User: Which surface of the target does this nanobody cover?
The target, a fungal cupin type-2 domain-containing protein: MSSGPPPPPNRYITTNSLLGKSTFSSLPPSLVEEADLGGAVQRLVYSSLSSPSLTKSADLEGYKSLLPKPTEYNLVRPDGGPNVWYLDVPPSSSSPMHRTVSIDFVVVVQGQIELELDEGEKRVVKAGDVVVQRSTMHAWHNRSESEWARIVTVIMQCQEVELENGRKLGLEFVG
The starting nanobody: DVQLVESGGGLVQPGGSLRLSCAASESIASILFIAWYRQGPGEQRELVAVILAGGEKWYADSVKGRFTISRDNAKNMVYLLMSNLRPEDTAVYYCNRGWGSPWGQGTQVTVSS

The predicted pose of the binder on its target:
């Protein structure tokens, strides 16, 4: 059993040549810059506008401009475009209970992780399972005492959910 | 591993101010989540303020408008500026980077008339 994080993933980026032939881009490198999240490892795999131009690699140049400044990453893009995050979650660890103003598409790649909602409902999400997270209060728990989990998320800003009493559900933490 | 050490606590009168410091043993430039918590006598530890890597901040309702969290990556410091302190703010204050990372010893804030 490994006591360390999973090996870093490779990222492969395809592109179109001037002649319209498909090829692999040599930049950025296949290894993704890591950021610390309380001992978890977070990676911004790609970031794009919601309707990006791919002509002259405008999207790719935009993404490259975010590197290598991890403390300047917004978890959620303010313009509604996707951020693609990889998260490696150590054994016996938990996120805070929190909400982001986003719609998130979450796939467990390796291991498993428990998703808890703020009224106490829980689901164990296994490798291959998908969560569509619609700006809900949630916490992630890796309940394994020995195994790391890996999840990938596509996170896109949403409009704040507005309740019938007019209250809007914004960035929130439970402490 | 990154260790966070709290300082700056003390005894103040109601309405007073303090600035707490959280010194990191290594660079905080790549740390995406840092938060202040507090624990009063016989109480559970509660989240007070959060600063995210992109600069976004969050405050518990009980301190909103009175406390300000900030980070200085060049100095590897996170701060909590506490203004208009009340007796109910009396607690040991901790900074932490979440996900089960180790807790420091904290710094005591006592607000008494």

Reply: It covers the target's strand around D36, the patch near T71, the stretch around S94 and the tail around F173. Numbering is sequential along each chain, not an antibody scheme. Nothing here is measured: a model predicts every structure and every effect on binding. Each variant is compared with the template, the best design so far.

User: Does S30R with G98L bind more tightly or more loosely than the start?

Reply: More tightly, by prediction, so this becomes the template. In CDR1, R30 keeps serine's backbone hydrogen bond to target D36 and adds a salt bridge to target E33. In CDR3, glycine barely reached the target, whereas L98 lies against its P96 and F173. Either the charge pair or the hydrophobic contact could explain the gain.

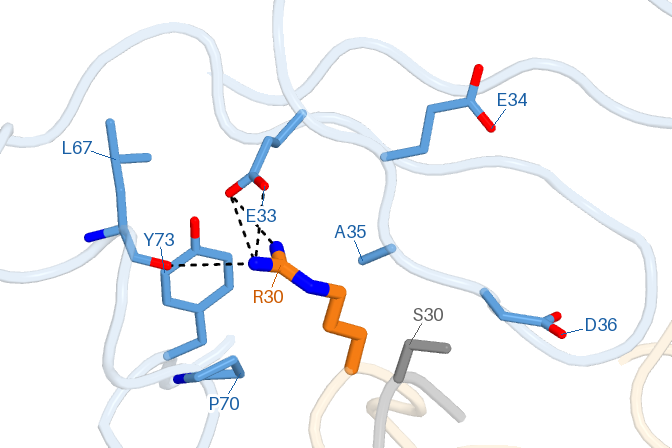
S30R near target E33, D36 and P70, with the old side chain gray, the new one orange and target residues blue. These views use one predicted model apiece and draw its polar contacts as dashes; only those that persist from model to model count as bonds in the text.

User: Does K57T with W99N improve binding?

Reply: No, predicted binding is worse. CDR2 position 57 only grazes target L171 either way. In CDR3, W99 covered a largely hydrophobic patch including target L37, L87 and V89. Asparagine gives that up for a hydrogen bond to the target's S95 backbone and contact with P96, apparently a poor trade in this variant.

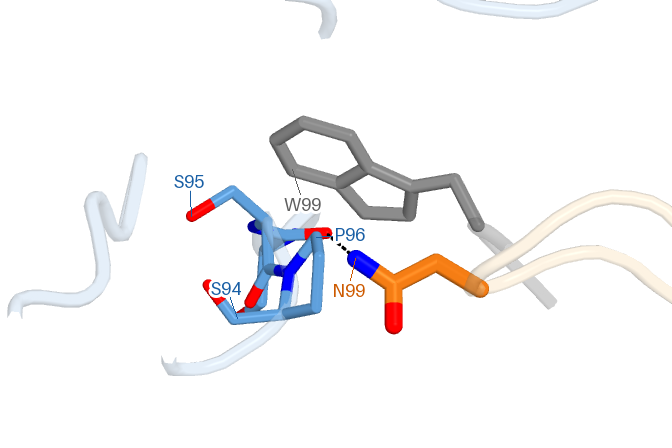
W99N near target S94, S95 and P96, with the old binder laid onto the new pose.

User: Is L32W with G54V deleterious?

Reply: Yes, strongly so in the prediction. Tryptophan at CDR1 position 32 loses leucine's backbone hydrogen bond to target D36, perhaps because its bulk shifts the loop. In CDR2, V54 touches target E72, where glycine only skimmed the surface. Either could be responsible.

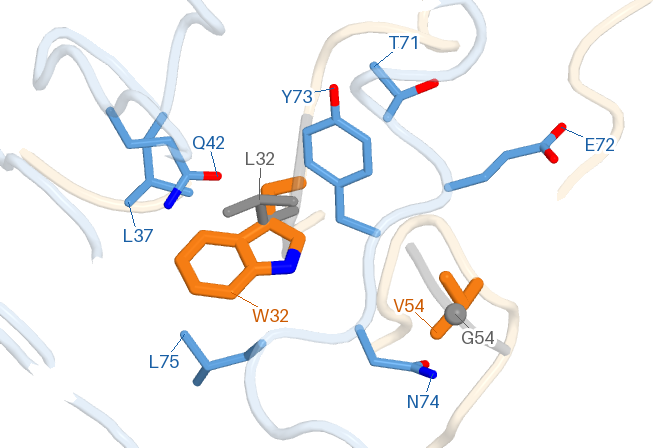
L32W and G54V near target L37, Q42, E72 and L75.

User: Is L32Y with W58F tighter or looser?

Reply: Neither; it is predicted to bind about as well, and the template stays. Y32 keeps the bond to target D36 and adds hydrogen bonds to the backbone of target Y73 and L75. In CDR2, F58 covers target L171 through F173 as tryptophan did, but loses the hydrogen bond to E172. Gains and losses may cancel.

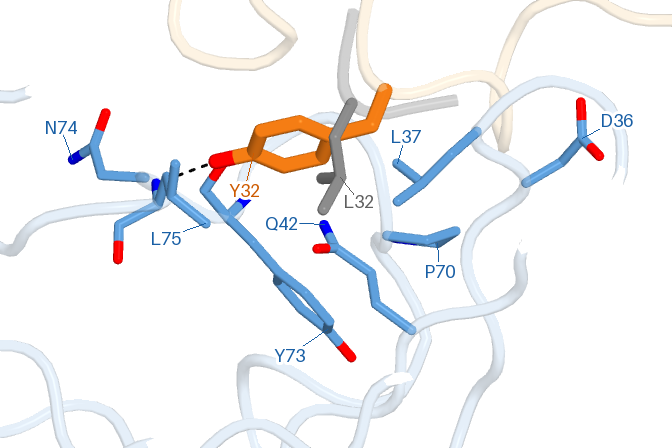
L32Y near target D36, Y73 and L75.

User: Does W58V with R97N help?

Reply: No, modelled binding is weaker. The smaller V58 still touches target L171 and F173 but loses E172. In CDR3, N97 replaces arginine's salt bridge to target D36 with a hydrogen bond to the target's L37 backbone. Both losses plausibly matter.

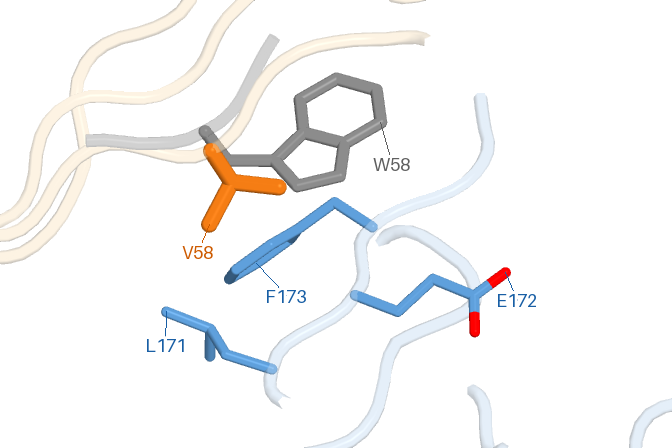
W58V beside target L171, E172 and F173.

User: Is V50T with A53Y harmful?

Reply: Yes, it is predicted to weaken binding. In CDR2, V50 rested on target F173, and the more polar threonine makes no lasting contact. Y53 reaches target L75, where alanine made only glancing contacts nearby, but binder F33 loses its own contact with L75.

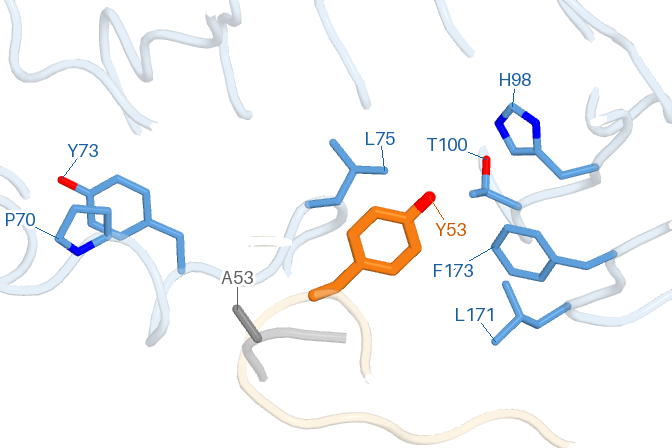
A53Y near target P70, Y73 and L75.

User: Does W58M with W99T tighten or loosen binding?

Reply: It is predicted to loosen it greatly. The model cannot place this variant reliably, so its contacts are unknown. Removing both large rings, from the target's tail and its L37 patch, probably costs too much buried surface.

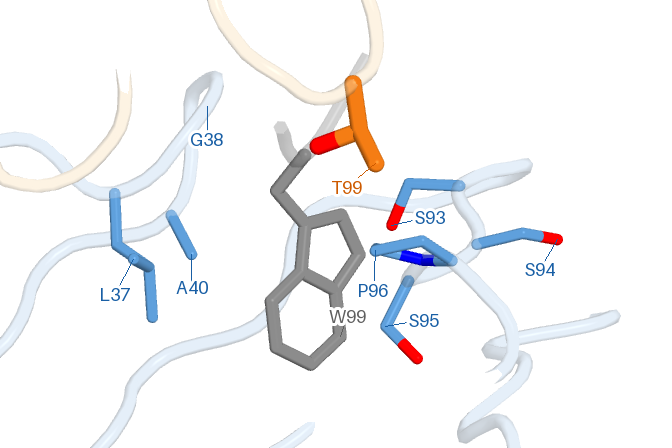
W99T near target L37, S94 and P96.

User: Does F33R with W99N improve binding?

Reply: Yes, in the prediction, and it becomes the template. In CDR1, F33 touched target L37, L75 and F173; R33 lies against L37 and P96, with no salt bridge. N99 leaves tryptophan's hydrophobic patch, hydrogen-bonds to the target's S94 backbone and touches S95. W99N fared worse alongside K57T, so its value may depend on its partner, though the contacts do not fully explain this gain.

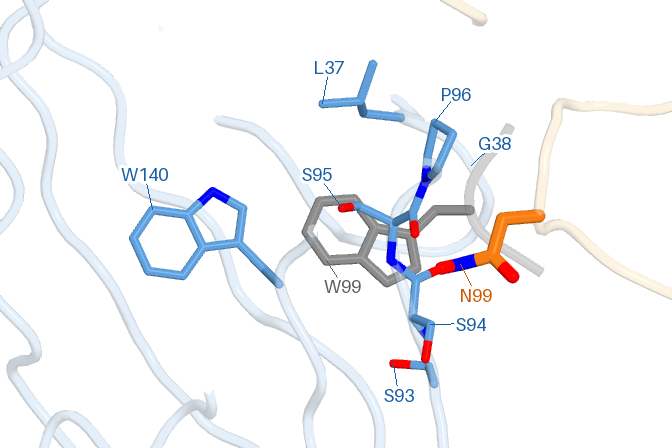
W99N near target S94, S95 and P96.

User: Is R33F with N99Q deleterious?

Reply: Yes, predicted binding falls sharply. F33 keeps target L37 but loses arginine's contact with P96. Q99, one carbon longer than asparagine, touches target S95 but loses the bond to S94. This suggests a close fit for R33 and N99, without separating their contributions.

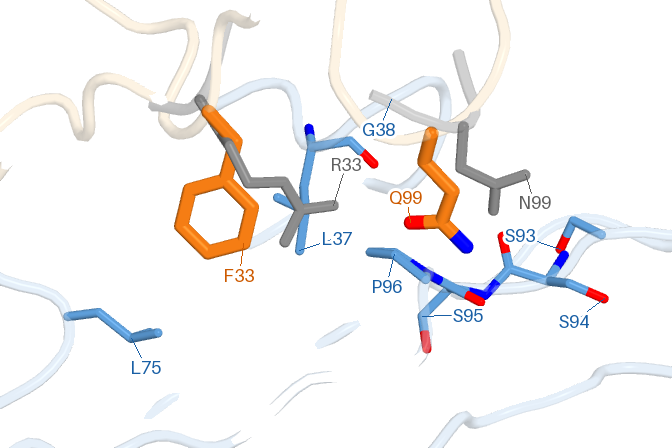
N99Q and R33F near target L37, S94, S95 and P96.

User: Is L52F with R97L tighter or looser?

Reply: Much looser, by prediction. CDR2 position 52 trades target L171 for F173. Uncharged L97 cannot keep the salt bridge to target D36 and only brushes G38, which is the likelier cost.

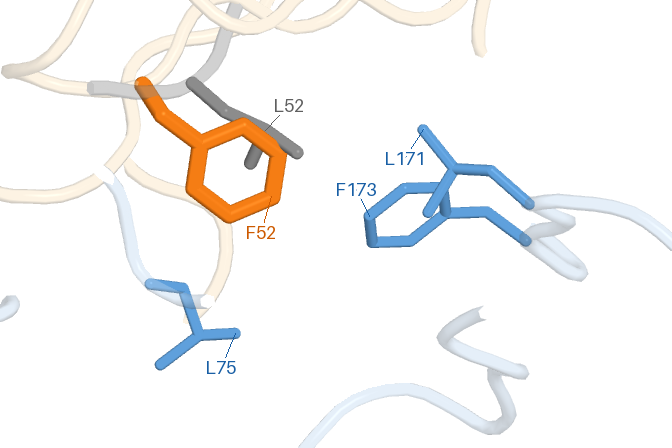
L52F near target L75, L171 and F173.

User: Does K57I with R97E improve binding?

Reply: No, it is predicted to be far worse. Position 57 still scarcely reaches target L171. E97 puts a negative charge beside target D36, so repulsion probably replaces arginine's attraction.

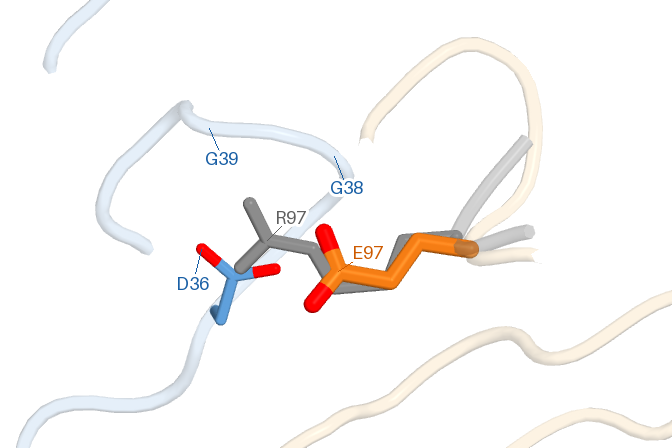
R97E near target D36, G38 and G39.

User: Is A29N with A53L detrimental?

Reply: Yes, computed binding is weaker. In CDR1, N29 meets target P70, which alanine only grazed. L53 touches target P70, T71 and Y73, where alanine touched T71 and L75. Meanwhile binder L32 loses P70 and T71, so the larger side chains may displace existing contacts.

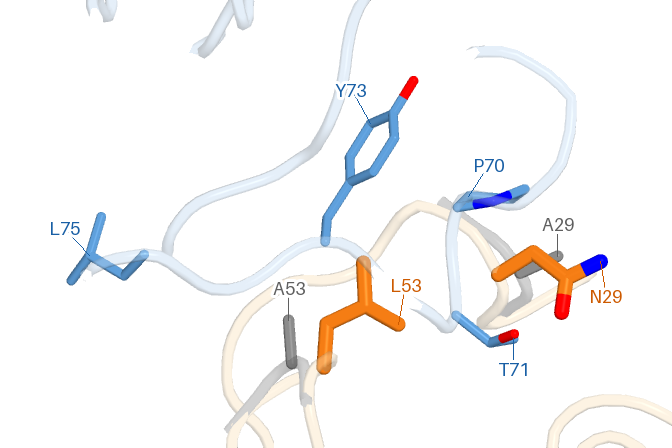
A53L and A29N near target P70, T71, Y73 and L75.

User: Does R33S with G54L bind more tightly or more loosely?

Reply: Far more loosely in the model, with no trustworthy pose. In the template, R33 touches target L37 and P96, and G54 forms backbone hydrogen bonds with target T71 and Y73. Serine may be too short, and leucine may obstruct the close approach that glycine allows.

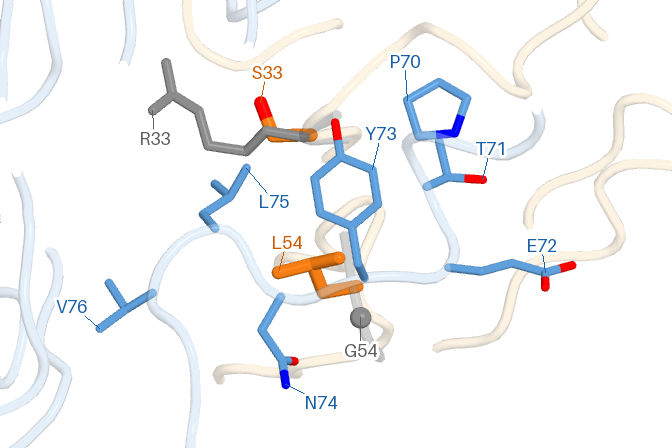
G54L and R33S near target T71, Y73 and L75, with the variant laid onto the template's pose.

User: Does W58R with L98F help?

Reply: No, predicted binding is much worse, and the placement is uncertain. W58 and L98 both lay against target F173. A charged arginine may suit that hydrophobic surface poorly, and phenylalanine may crowd leucine's site.

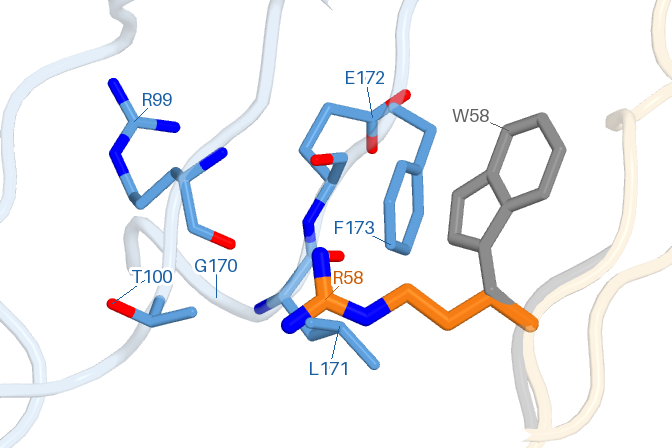
W58R near target L171, E172 and F173, with the variant laid onto the template's pose.

User: Is A29M with R97K deleterious?

Reply: No, it is predicted to be neutral, and the template stays. M29, like alanine, only skims target P70 and T71. K97 preserves the salt bridge to target D36, suggesting that positive charge matters more here than arginine's shape.

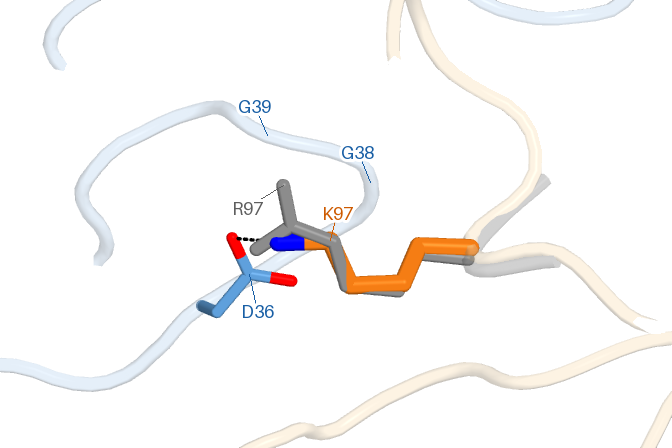
R97K near target D36, G38 and G39.

User: Is R97E with L98W tighter or looser?

Reply: Much looser, by prediction, and no dependable pose emerges. Glutamate again removes the positive partner of target D36, while tryptophan may be too large for leucine's place against target P96 and F173.

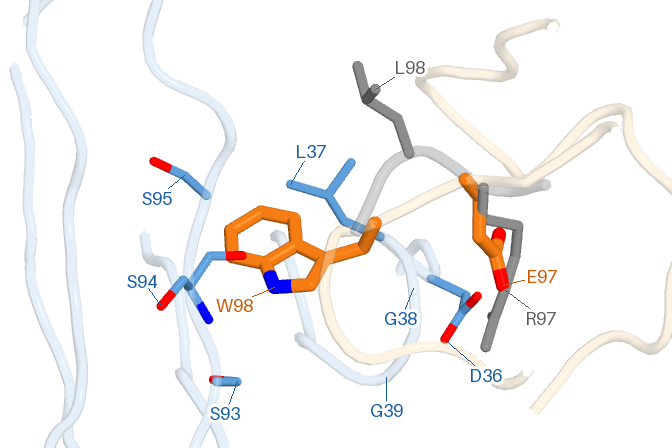
L98W and R97E near target D36, L37 and S94.

User: Which design is best overall, and what does this target want?

Reply: The best carries S30R, F33R, G98L and W99N, and is predicted to bind far better than the start, with a confidently modelled interface.
Its sequence: DVQLVESGGGLVQPGGSLRLSCAASESIARILRIAWYRQGPGEQRELVAVILAGGEKWYADSVKGRFTISRDNAKNMVYLLMSNLRPEDTAVYYCNRLNGSPWGQGTQVTVSS

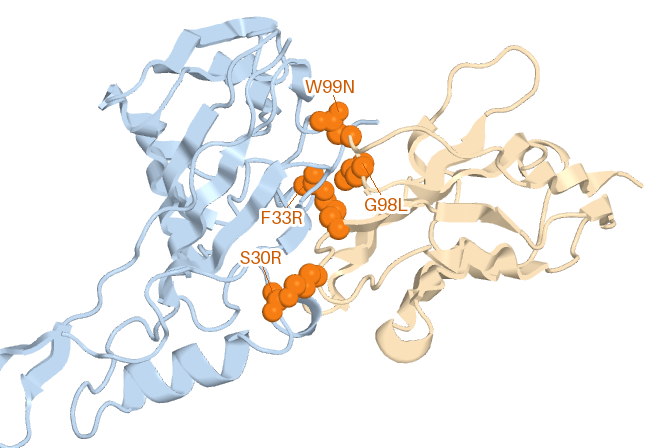
The final complex, with the target pale blue, the binder pale orange and side chains that differ from the start as orange spheres.

Because mutations come in pairs, individual roles are inferred. The predictions favor positive charges facing the target's acidic residues: binder R30 at E33, and arginine or lysine at binder 97 facing D36. They favor keeping backbone hydrogen bonds from binder 30 and 32 to target D36, with leucine or perhaps tyrosine at 32.

Around target F173, they favor hydrophobic side chains: binder V50, L98 and an aromatic ring at 58. Near target P96 and S94, they favor binder R33 and N99 together. Beside target T71, binder A53 and G54 seem best left small.

They disfavor a neutral or acidic residue at binder 97, added bulk at 53 or 54, tryptophan at 32, aromatic rings at 98 and a non-aromatic residue at 58.